Designing a nanobody against a tRNA deaminase from Spiroplasma clarkii

The target was tRNA(adenine(34)) deaminase from Spiroplasma clarkii, an enzyme that converts adenosine to inosine at the tRNA wobble position. The site lay along its N-terminal helix and extended to a loop and helix near its C-terminus.

The target sequence was: MNSEILQKIILEIKKCNKSKDVPVAAILVDKNNKIVAVGKNNRERKKCILGHAEIKVINKIFKKTKSKNLAEYKMYVSLKPCLLCIAAIEQSHITEVHYFLENIKCDYWRFKTKINFFKETDGTGILEKELKLFFKNLRNKM

The starting binder was this 114-residue nanobody: QVQLVESGGGLVQAGGSLRLSCAASGSLSNFIYMGWYRQAPGKQRELVAAIDSDGSINYADSVKGRFTLSRDNAKNTVYLQMNSLKPEDTAVYYCNVLIRNQYWGQGTQVTVSS

Predicted starting complex, target first:
């Protein structure tokens, strides 16, 4: 099960290279761990500041099911959500969030949340490598 | 349409060595990684080692320093050299390859008459 989720996240972050978006992907699974929504960052491609992977998967499920309550879903995301995404996740009633990479640029101590965060292991090292390459290329371009 | 053929498993005494091979047939264009998973009785399948398309290699902490992953690009084969084997390494070892799909245009007809 975890290998399928990780493999899907890897495939999605590879698509971010085409648009110069931060390589972040998010997935929603149902109570049976079936993948029901997939999303990736597209802020640069869509010229949309709210183009976060987490927000996109939440919106996809709202549109698909017309349900206001996503409490039965679990989120998997390559990078621990930022403050904006935590607020969106809470408003969707999702309380279980799994992440692969720590987000060192977010001061989580500055706010409180009822979301339960679970750290996952990416044994391939690809998620971290893609993120590091993105920021390395960004620094060189500046 | 990639087929994977594992070989090299067997019975060995603790402290011994085995070398696993995985030969891939079919197109490996744009592969993302190749590697090995294992599953012991009553345990979840876990990643052992993986090599990505640029040659970077990652190992599970439990095997670092004992196992070596290598790749022969010409043969589309990955090898797992397992040294200093322990009883806790007992498992079924699976080869795994992750590949990106290619995208195709619809094509356009060109006709040249004389």
């Amino acid at each position: 099960m975890n290998s399928e989720i990780l493999q899907k996240i890897i495939l999605e972050i590879k698509k971010c290279n085409k648009s110069k978006d931060v390589p972040v992907a998010a997935i929603l699974v149902d109570k049976n761990n079936k993948i029901v929504a997939v999303g990736k960052n597209n802020r640069e491609r869509k010229k949309c500041i709210l183009g976060h992977a987490e927000i996109k998967v939440i919106n996809k499920i709202f549109k698909k099911t017309k349900s206001k309550n996503l409490a039965e879903y679990k989120m998997y995301v390559s990078l621990k959500p930022c403050l904006l995404c935590i607020a969106a996740i809470e408003q969707s009633h999702i309380t279980e969030v799994h992440y692969f990479l720590e987000n060192i640029k977010c001061d989580y101590w500055r706010f409180k949340t009822k979301i339960n965060f679970f750290k996952e292991t990416d044994g391939t090292g690809i998620l971290e490598k893609e993120l590091k390459l993105f920021f390395k290329n960004l620094r060189n371009k500046m | 349409q990639v087929q994977l053929v594992e070989s090299g498993g067997g019975l060995v005494q603790a402290g011994g060595s085995l070398r696993l091979s995985c030969a891939a047939s079919g197109s490996l264009s744009n592969f993302i990684y190749m590697g090995w998973y294992r599953q012991a009785p009553g345990k979840q399948r876990e990643l052992v080692a993986a090599i990505d398309s640029d040659g970077s290699i990652n190992y599970a902490d439990s095997v670092k320093g004992r196992f070596t992953l290598s790749r022969d690009n010409a043969k589309n084969t990955v090898y797992l050299q397992m040294n200093s084997l322990k009883p806790e390494d007992t498992a079924v070892y699976y080869c795994n390859v992750l590949i990106r799909n290619q995208y195709w245009g619809q094509g356009t007809q060109v006709t040249v008459s004389s």

Residues are numbered sequentially along each chain, not by an antibody scheme. All structures and binding outcomes here were computed, and none was measured.

In the starting model, the binder's CDR3 lay against target Gln7, Ile10 and Leu11, while its CDR2 met target Thr124, Ile126 and Lys129. CDR1 and the framework reached both regions. Each variant carried one mutation and was compared with the running best from which it was made.

The first variant carried R100N in CDR3, where the binder's Arg100 only grazed target Leu11. Given this mutation, the variant was expected to surpass the starting design in binding the target, and it became the running best. Asn100 grazed Leu11 just as lightly, so the contacts did not explain the gain. The shorter side chain may have suited the loop, or losing a positive charge may have helped near target Lys14 and Lys18.

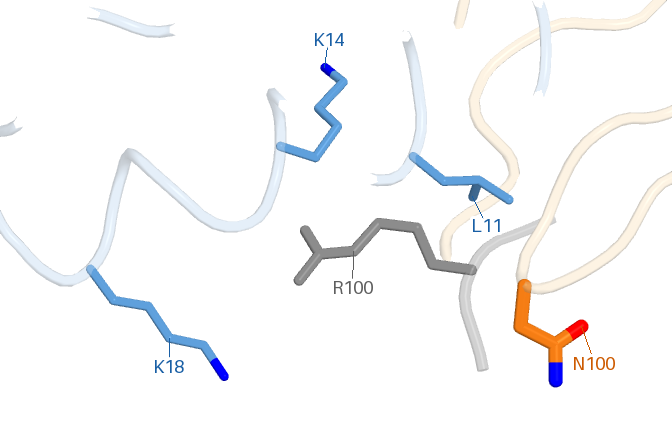
R100N is shown with the old side chain in gray, the new one in orange, and target Leu11, Lys14 and Lys18 in blue. Only one of the repeated predictions is pictured each time, with dashes for its possible hydrogen bonds; the discussion ignores those that don't recur across predictions.

N100M then exchanged that asparagine, with its light touch on target Leu11, for a longer, hydrophobic side chain. Against the running best, the variant was predicted to be a poorer binder, and Asn100 stayed. Methionine can pack well against leucine, but Met100 still only brushed Leu11, so it probably added nonpolar surface without burying it.

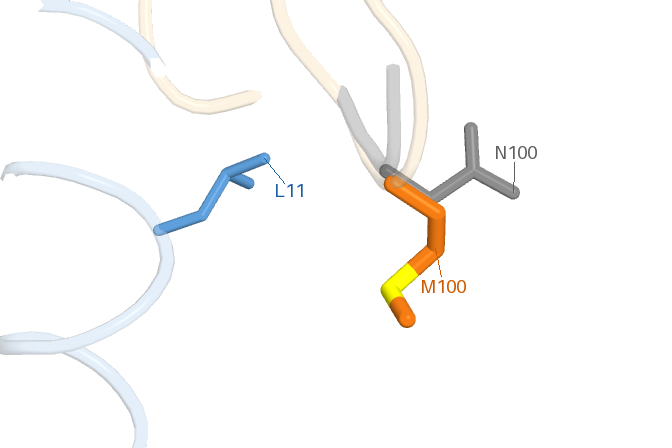
N100M is shown beside target Leu11.

N101R placed a positive charge at the next CDR3 position, where the binder's Asn101 had no lasting contact with the target. When it was introduced, predicted binding was essentially unchanged, and the mutation was not kept. Arg101 found no steady partner either, which suggested that this side chain lay outside the interface.

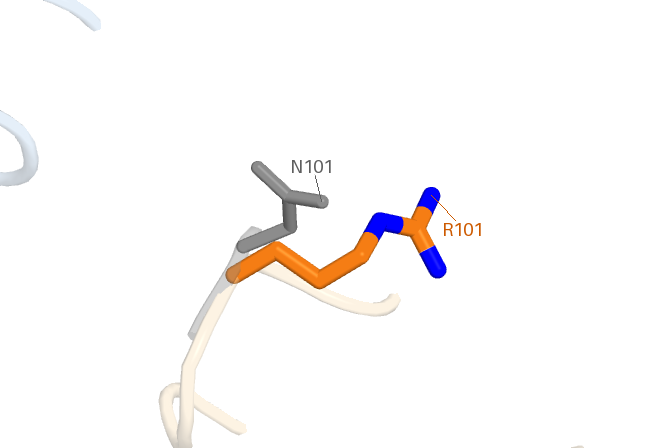
N101R is shown, with no target residue near enough to draw.

F31M replaced an aromatic ring in CDR1 with a flexible chain. The binder's Phe31 had not consistently touched the target. In the model, the mutation rendered the binder no more or less sticky, and the running best stood. Met31 also stayed clear of the target, and either hydrophobic residue presumably served the loop equally well.

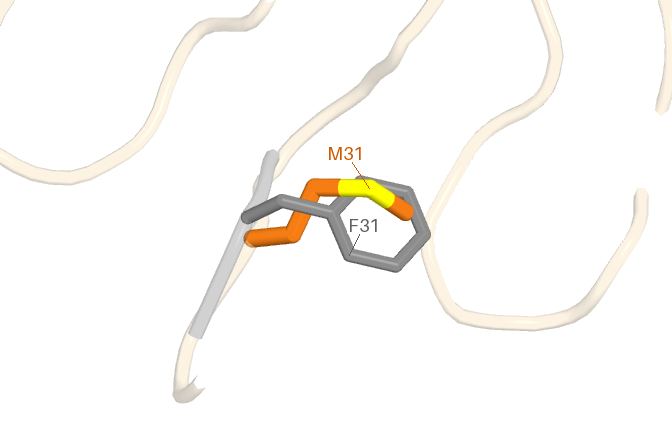
F31M is shown, with no target residue within drawing range.

Y33K altered the binder's Tyr33, a CDR1 residue that hydrogen-bonded to target Gln7 and rested against Thr124 and Ile126. The mutation was predicted to render the binder far less potent at binding, and it was dropped. The variant could not be placed reliably on the target. Tyrosine had linked the two parts of the site, and a flexible, charged lysine probably could not replace its broad ring and well-positioned polar group.

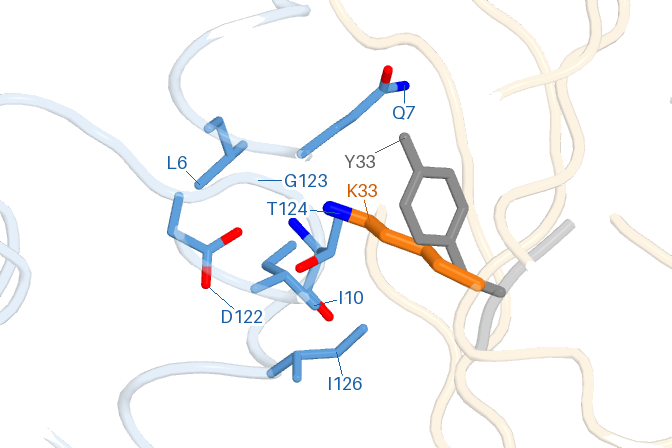
Y33K is laid onto the earlier design's pose, among target residues including Gln7, Ile10, Thr124 and Ile126.

N58H changed the binder's Asn58 in CDR2, which lay against target Thr124 and hydrogen-bonded to its backbone. With histidine introduced, what we saw was much looser predicted binding, so Asn58 was retained. No dependable bound arrangement emerged. A backbone partner has little freedom to adjust, and the bulkier ring may have been unable to meet it at the distance and angle a hydrogen bond needs.

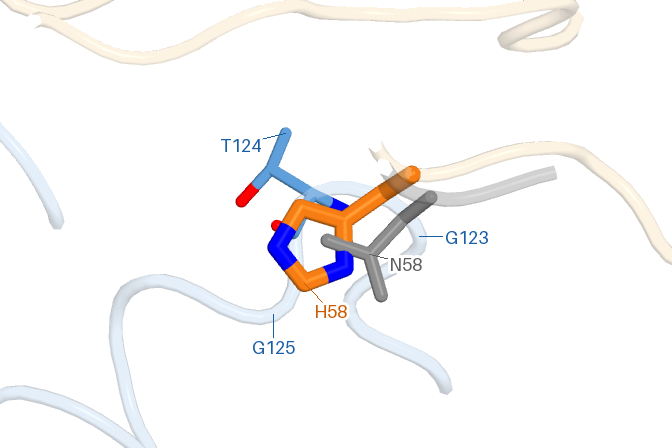
N58H is shown with target Gly123, Thr124 and Gly125.

A50E put a longer, acidic side chain in place of the binder's Ala50, a CDR2 residue that only just reached target Thr124 in the running best. Given this mutation, the variant was expected to fall far short of the running best in binding, and it was discarded. Its position on the target was uncertain. Alanine's small size probably mattered more than its contact, since glutamate could both crowd the target loop and bury an unpaired charge.

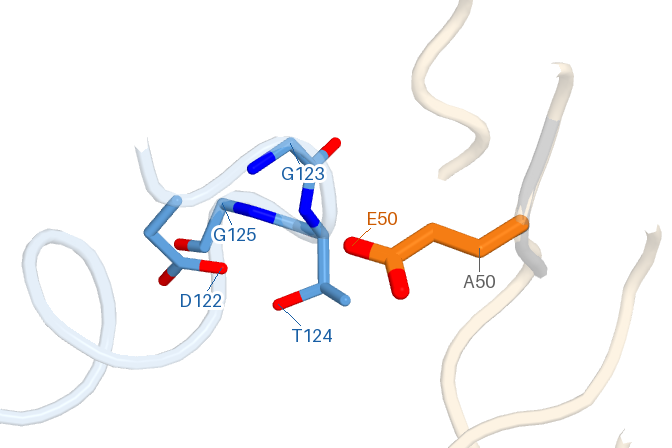
A50E is laid onto the earlier design's pose beside target Asp122, Gly123, Thr124 and Gly125.

N100Q lengthened the binder's Asn100, which skimmed target Leu11, by one methylene while keeping its amide. Against the running best, this was predicted to leave a poorer binder, and Asn100 remained. Gln100 made the same faint contact, so the interface offered no clear explanation. Asparagine had now outperformed arginine, methionine and glutamine, which suggested that short length or an effect on loop shape mattered beyond charge alone.

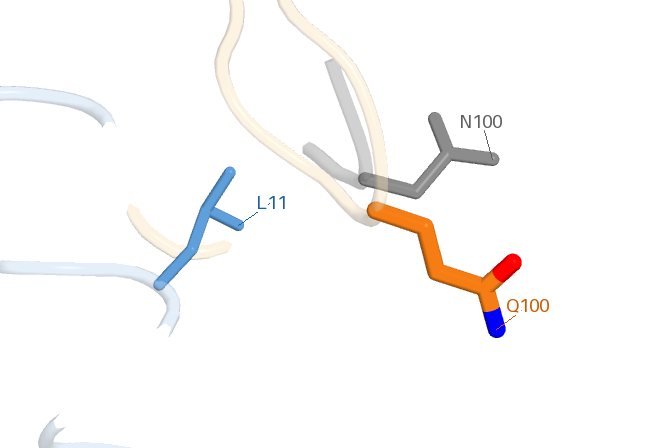
N100Q is shown next to target Leu11.

Y33D put a short acid in place of the binder's Tyr33, with its hydrogen bond to target Gln7 and its packing against Thr124 and Ile126. When it was introduced, computed binding was greatly weakened, and the tyrosine was kept. The model gave no trustworthy placement. Because both a positive and a negative replacement had fared badly, the likely common cause was losing the ring or putting any charge in its place.

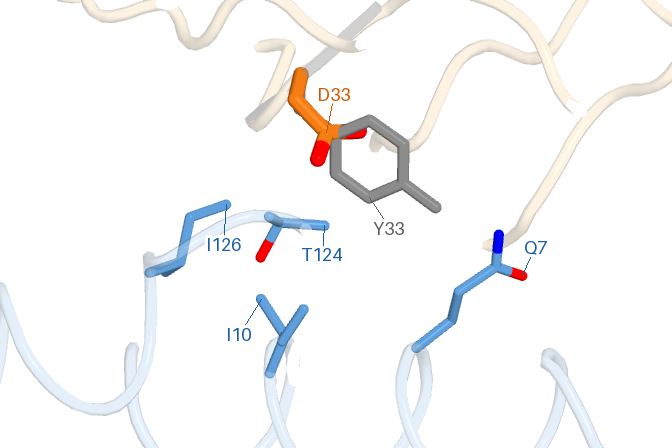
Y33D is laid onto the earlier design's pose with target Gln7, Ile10, Thr124 and Ile126.

N58D swapped amide for carboxylate at the binder's Asn58, the hydrogen-bond partner of the target's Thr124 backbone. As modelled, it rendered the binder far less sticky toward the target and was not carried forward. The variant had no well-defined binding mode. Aspartate is nearly the same shape as asparagine, but its charged side chain cannot donate a hydrogen bond. Together with the histidine result, this suggested a need for a compact, neutral donor.

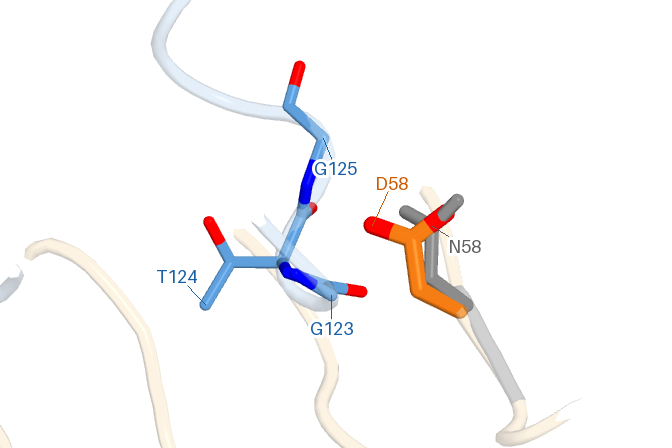
N58D is laid onto the earlier design's pose beside target Gly123, Thr124 and Gly125.

L98S changed the binder's Leu98, a CDR3 residue nestled against target Gln7, Ile10 and Leu11. The mutation was predicted to make the binder much less potent at binding, and it was set aside. No convincing complex was obtained. A small, polar serine would probably have left the helix's hydrophobic patch uncovered.

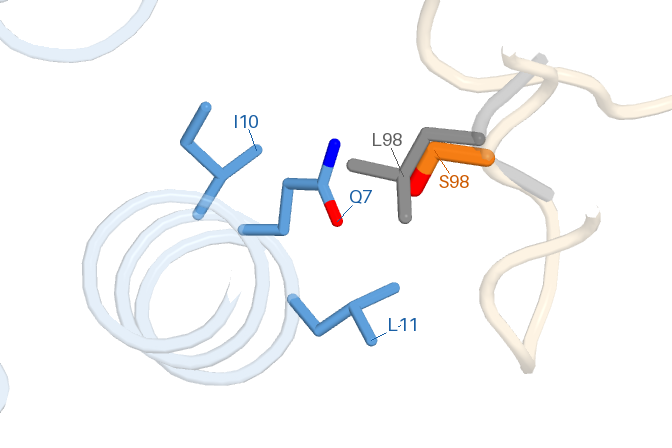
L98S is shown with target Gln7, Ile10 and Leu11.

L98I replaced the same leucine with its isomer, opposite target Gln7, Ile10 and Leu11. With isoleucine introduced, we saw far looser computed binding, and Leu98 stayed. The placement was again too uncertain for contacts to be read. Isoleucine branches closer to the backbone, so the position seemed to depend on shape as well as hydrophobicity.

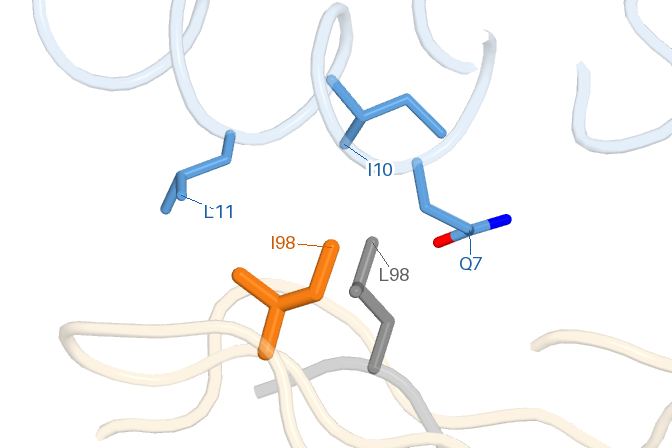
L98I is shown facing target Gln7, Ile10 and Leu11.

D54L made the binder's Asp54 nonpolar, at a CDR2 position that formed a salt bridge with target Lys129. Given this mutation, the variant was expected to fall short of the running best in binding, and it was not kept. Its bound orientation was unresolved. Leucine cannot pair with lysine's charge, so the missing salt bridge was the likely cost.

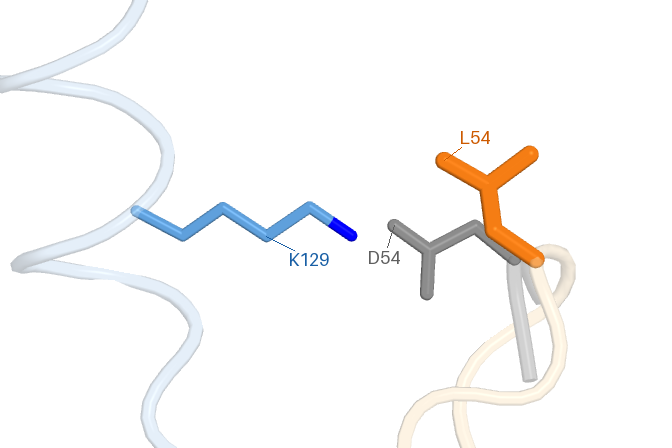
D54L is shown with target Lys129.

D52W brought a large aromatic ring to the binder's Asp52, which also formed a salt bridge with target Lys129 and lay against Ile126. Against the running best, it was predicted to leave a far poorer binder, so Asp52 was retained. The variant could not be positioned with any certainty. Tryptophan removed the charge and probably crowded the target too, which could explain a larger loss than that from D54L.

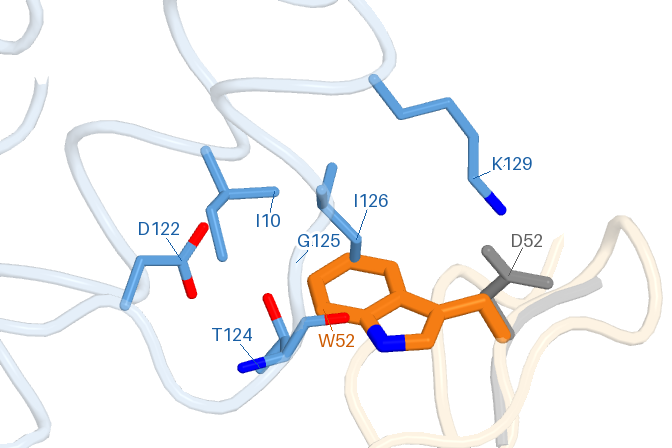
D52W is laid onto the earlier design's pose, among target residues including Thr124, Ile126 and Lys129.

L98M put an unbranched hydrophobic chain where the binder's Leu98 met target Gln7, Ile10 and Leu11. When it was introduced, predicted binding was weakened, and the running best was unchanged. Met98 lay against the same residues, and the binder's framework Tyr37 gained a hydrogen bond to target Gln7, so the contacts did not account for the loss. Flexible methionine may have fitted the patch better than serine or isoleucine, yet less snugly than leucine.

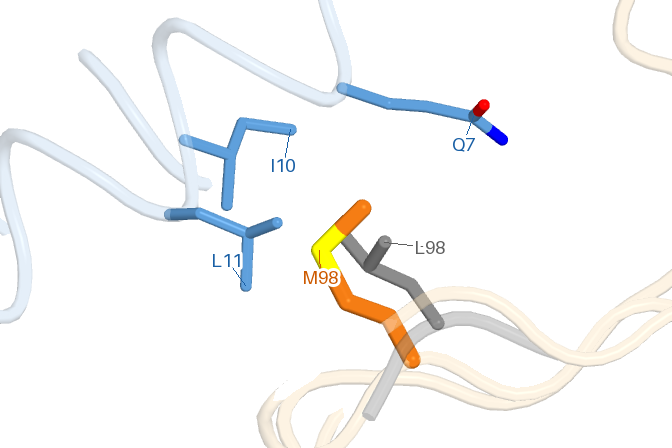
L98M is shown beside target Gln7, Ile10 and Leu11.

Q102P introduced proline into CDR3 in place of the binder's Gln102, which both hydrogen-bonded to and leaned on target Gln7 in the running best. In the model, it rendered the binder far stickier toward the target, and the variant became the running best. Pro102 still leaned on Gln7 but made no hydrogen bond, so the contacts alone did not explain the gain. Proline restricts the backbone and may have held CDR3 in a shape suited to the helix.

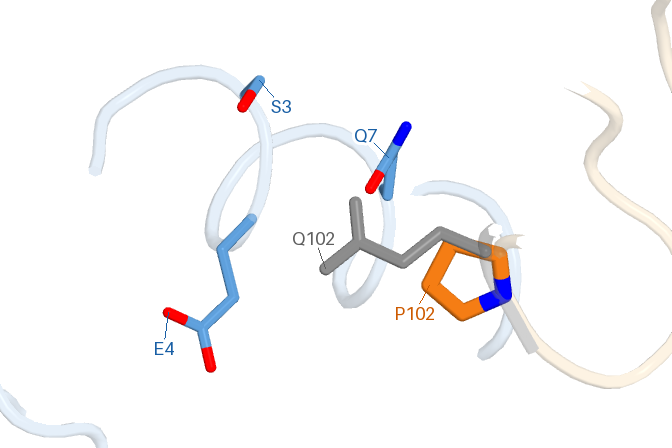
Q102P is shown with target Ser3, Glu4 and Gln7.

The best design overall combined R100N and Q102P. It was predicted to bind far better than the starting nanobody, with moderate confidence in the modelled interface.

Its sequence was: QVQLVESGGGLVQAGGSLRLSCAASGSLSNFIYMGWYRQAPGKQRELVAAIDSDGSINYADSVKGRFTLSRDNAKNTVYLQMNSLKPEDTAVYYCNVLINNPYWGQGTQVTVSS

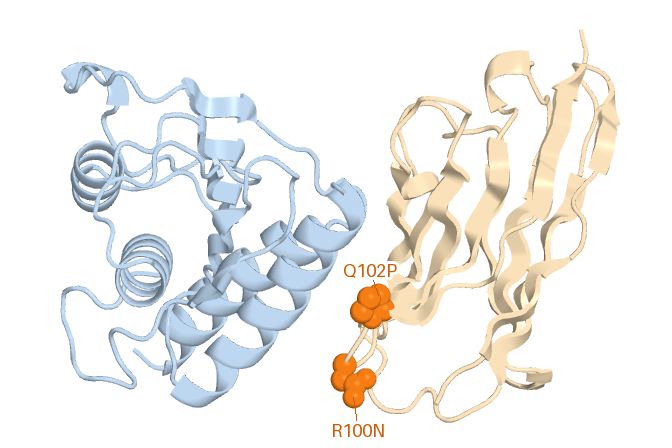
The whole final complex is shown with the target in pale blue, the binder in pale orange, and the side chains that differ from the start as orange spheres.

Taken together, the predictions favored a binder that held both parts of the site, with Tyr33 spanning from target Gln7 to Thr124 and Ile126. On the N-terminal helix, they favored leucine at binder position 98, even over other hydrophobic residues. Across the site, they favored a neutral amide at binder position 58 for the target's Thr124 backbone, a small residue at 50, and acids at 52 and 54 for target Lys129. The binder's Ile32, Tyr37, Leu47 and Asn96 also contacted the target, but they were never varied.

The predicted gains came in CDR3, from a short asparagine at 100 and a rigid proline at 102, while the mutations tried at 31 and 101 made little difference. The predictions argued against charge at binder positions 33, 50 and 58, extra bulk at 50, 52 and 58, nonpolar replacements for the acids facing target Lys129, and longer side chains at binder position 100.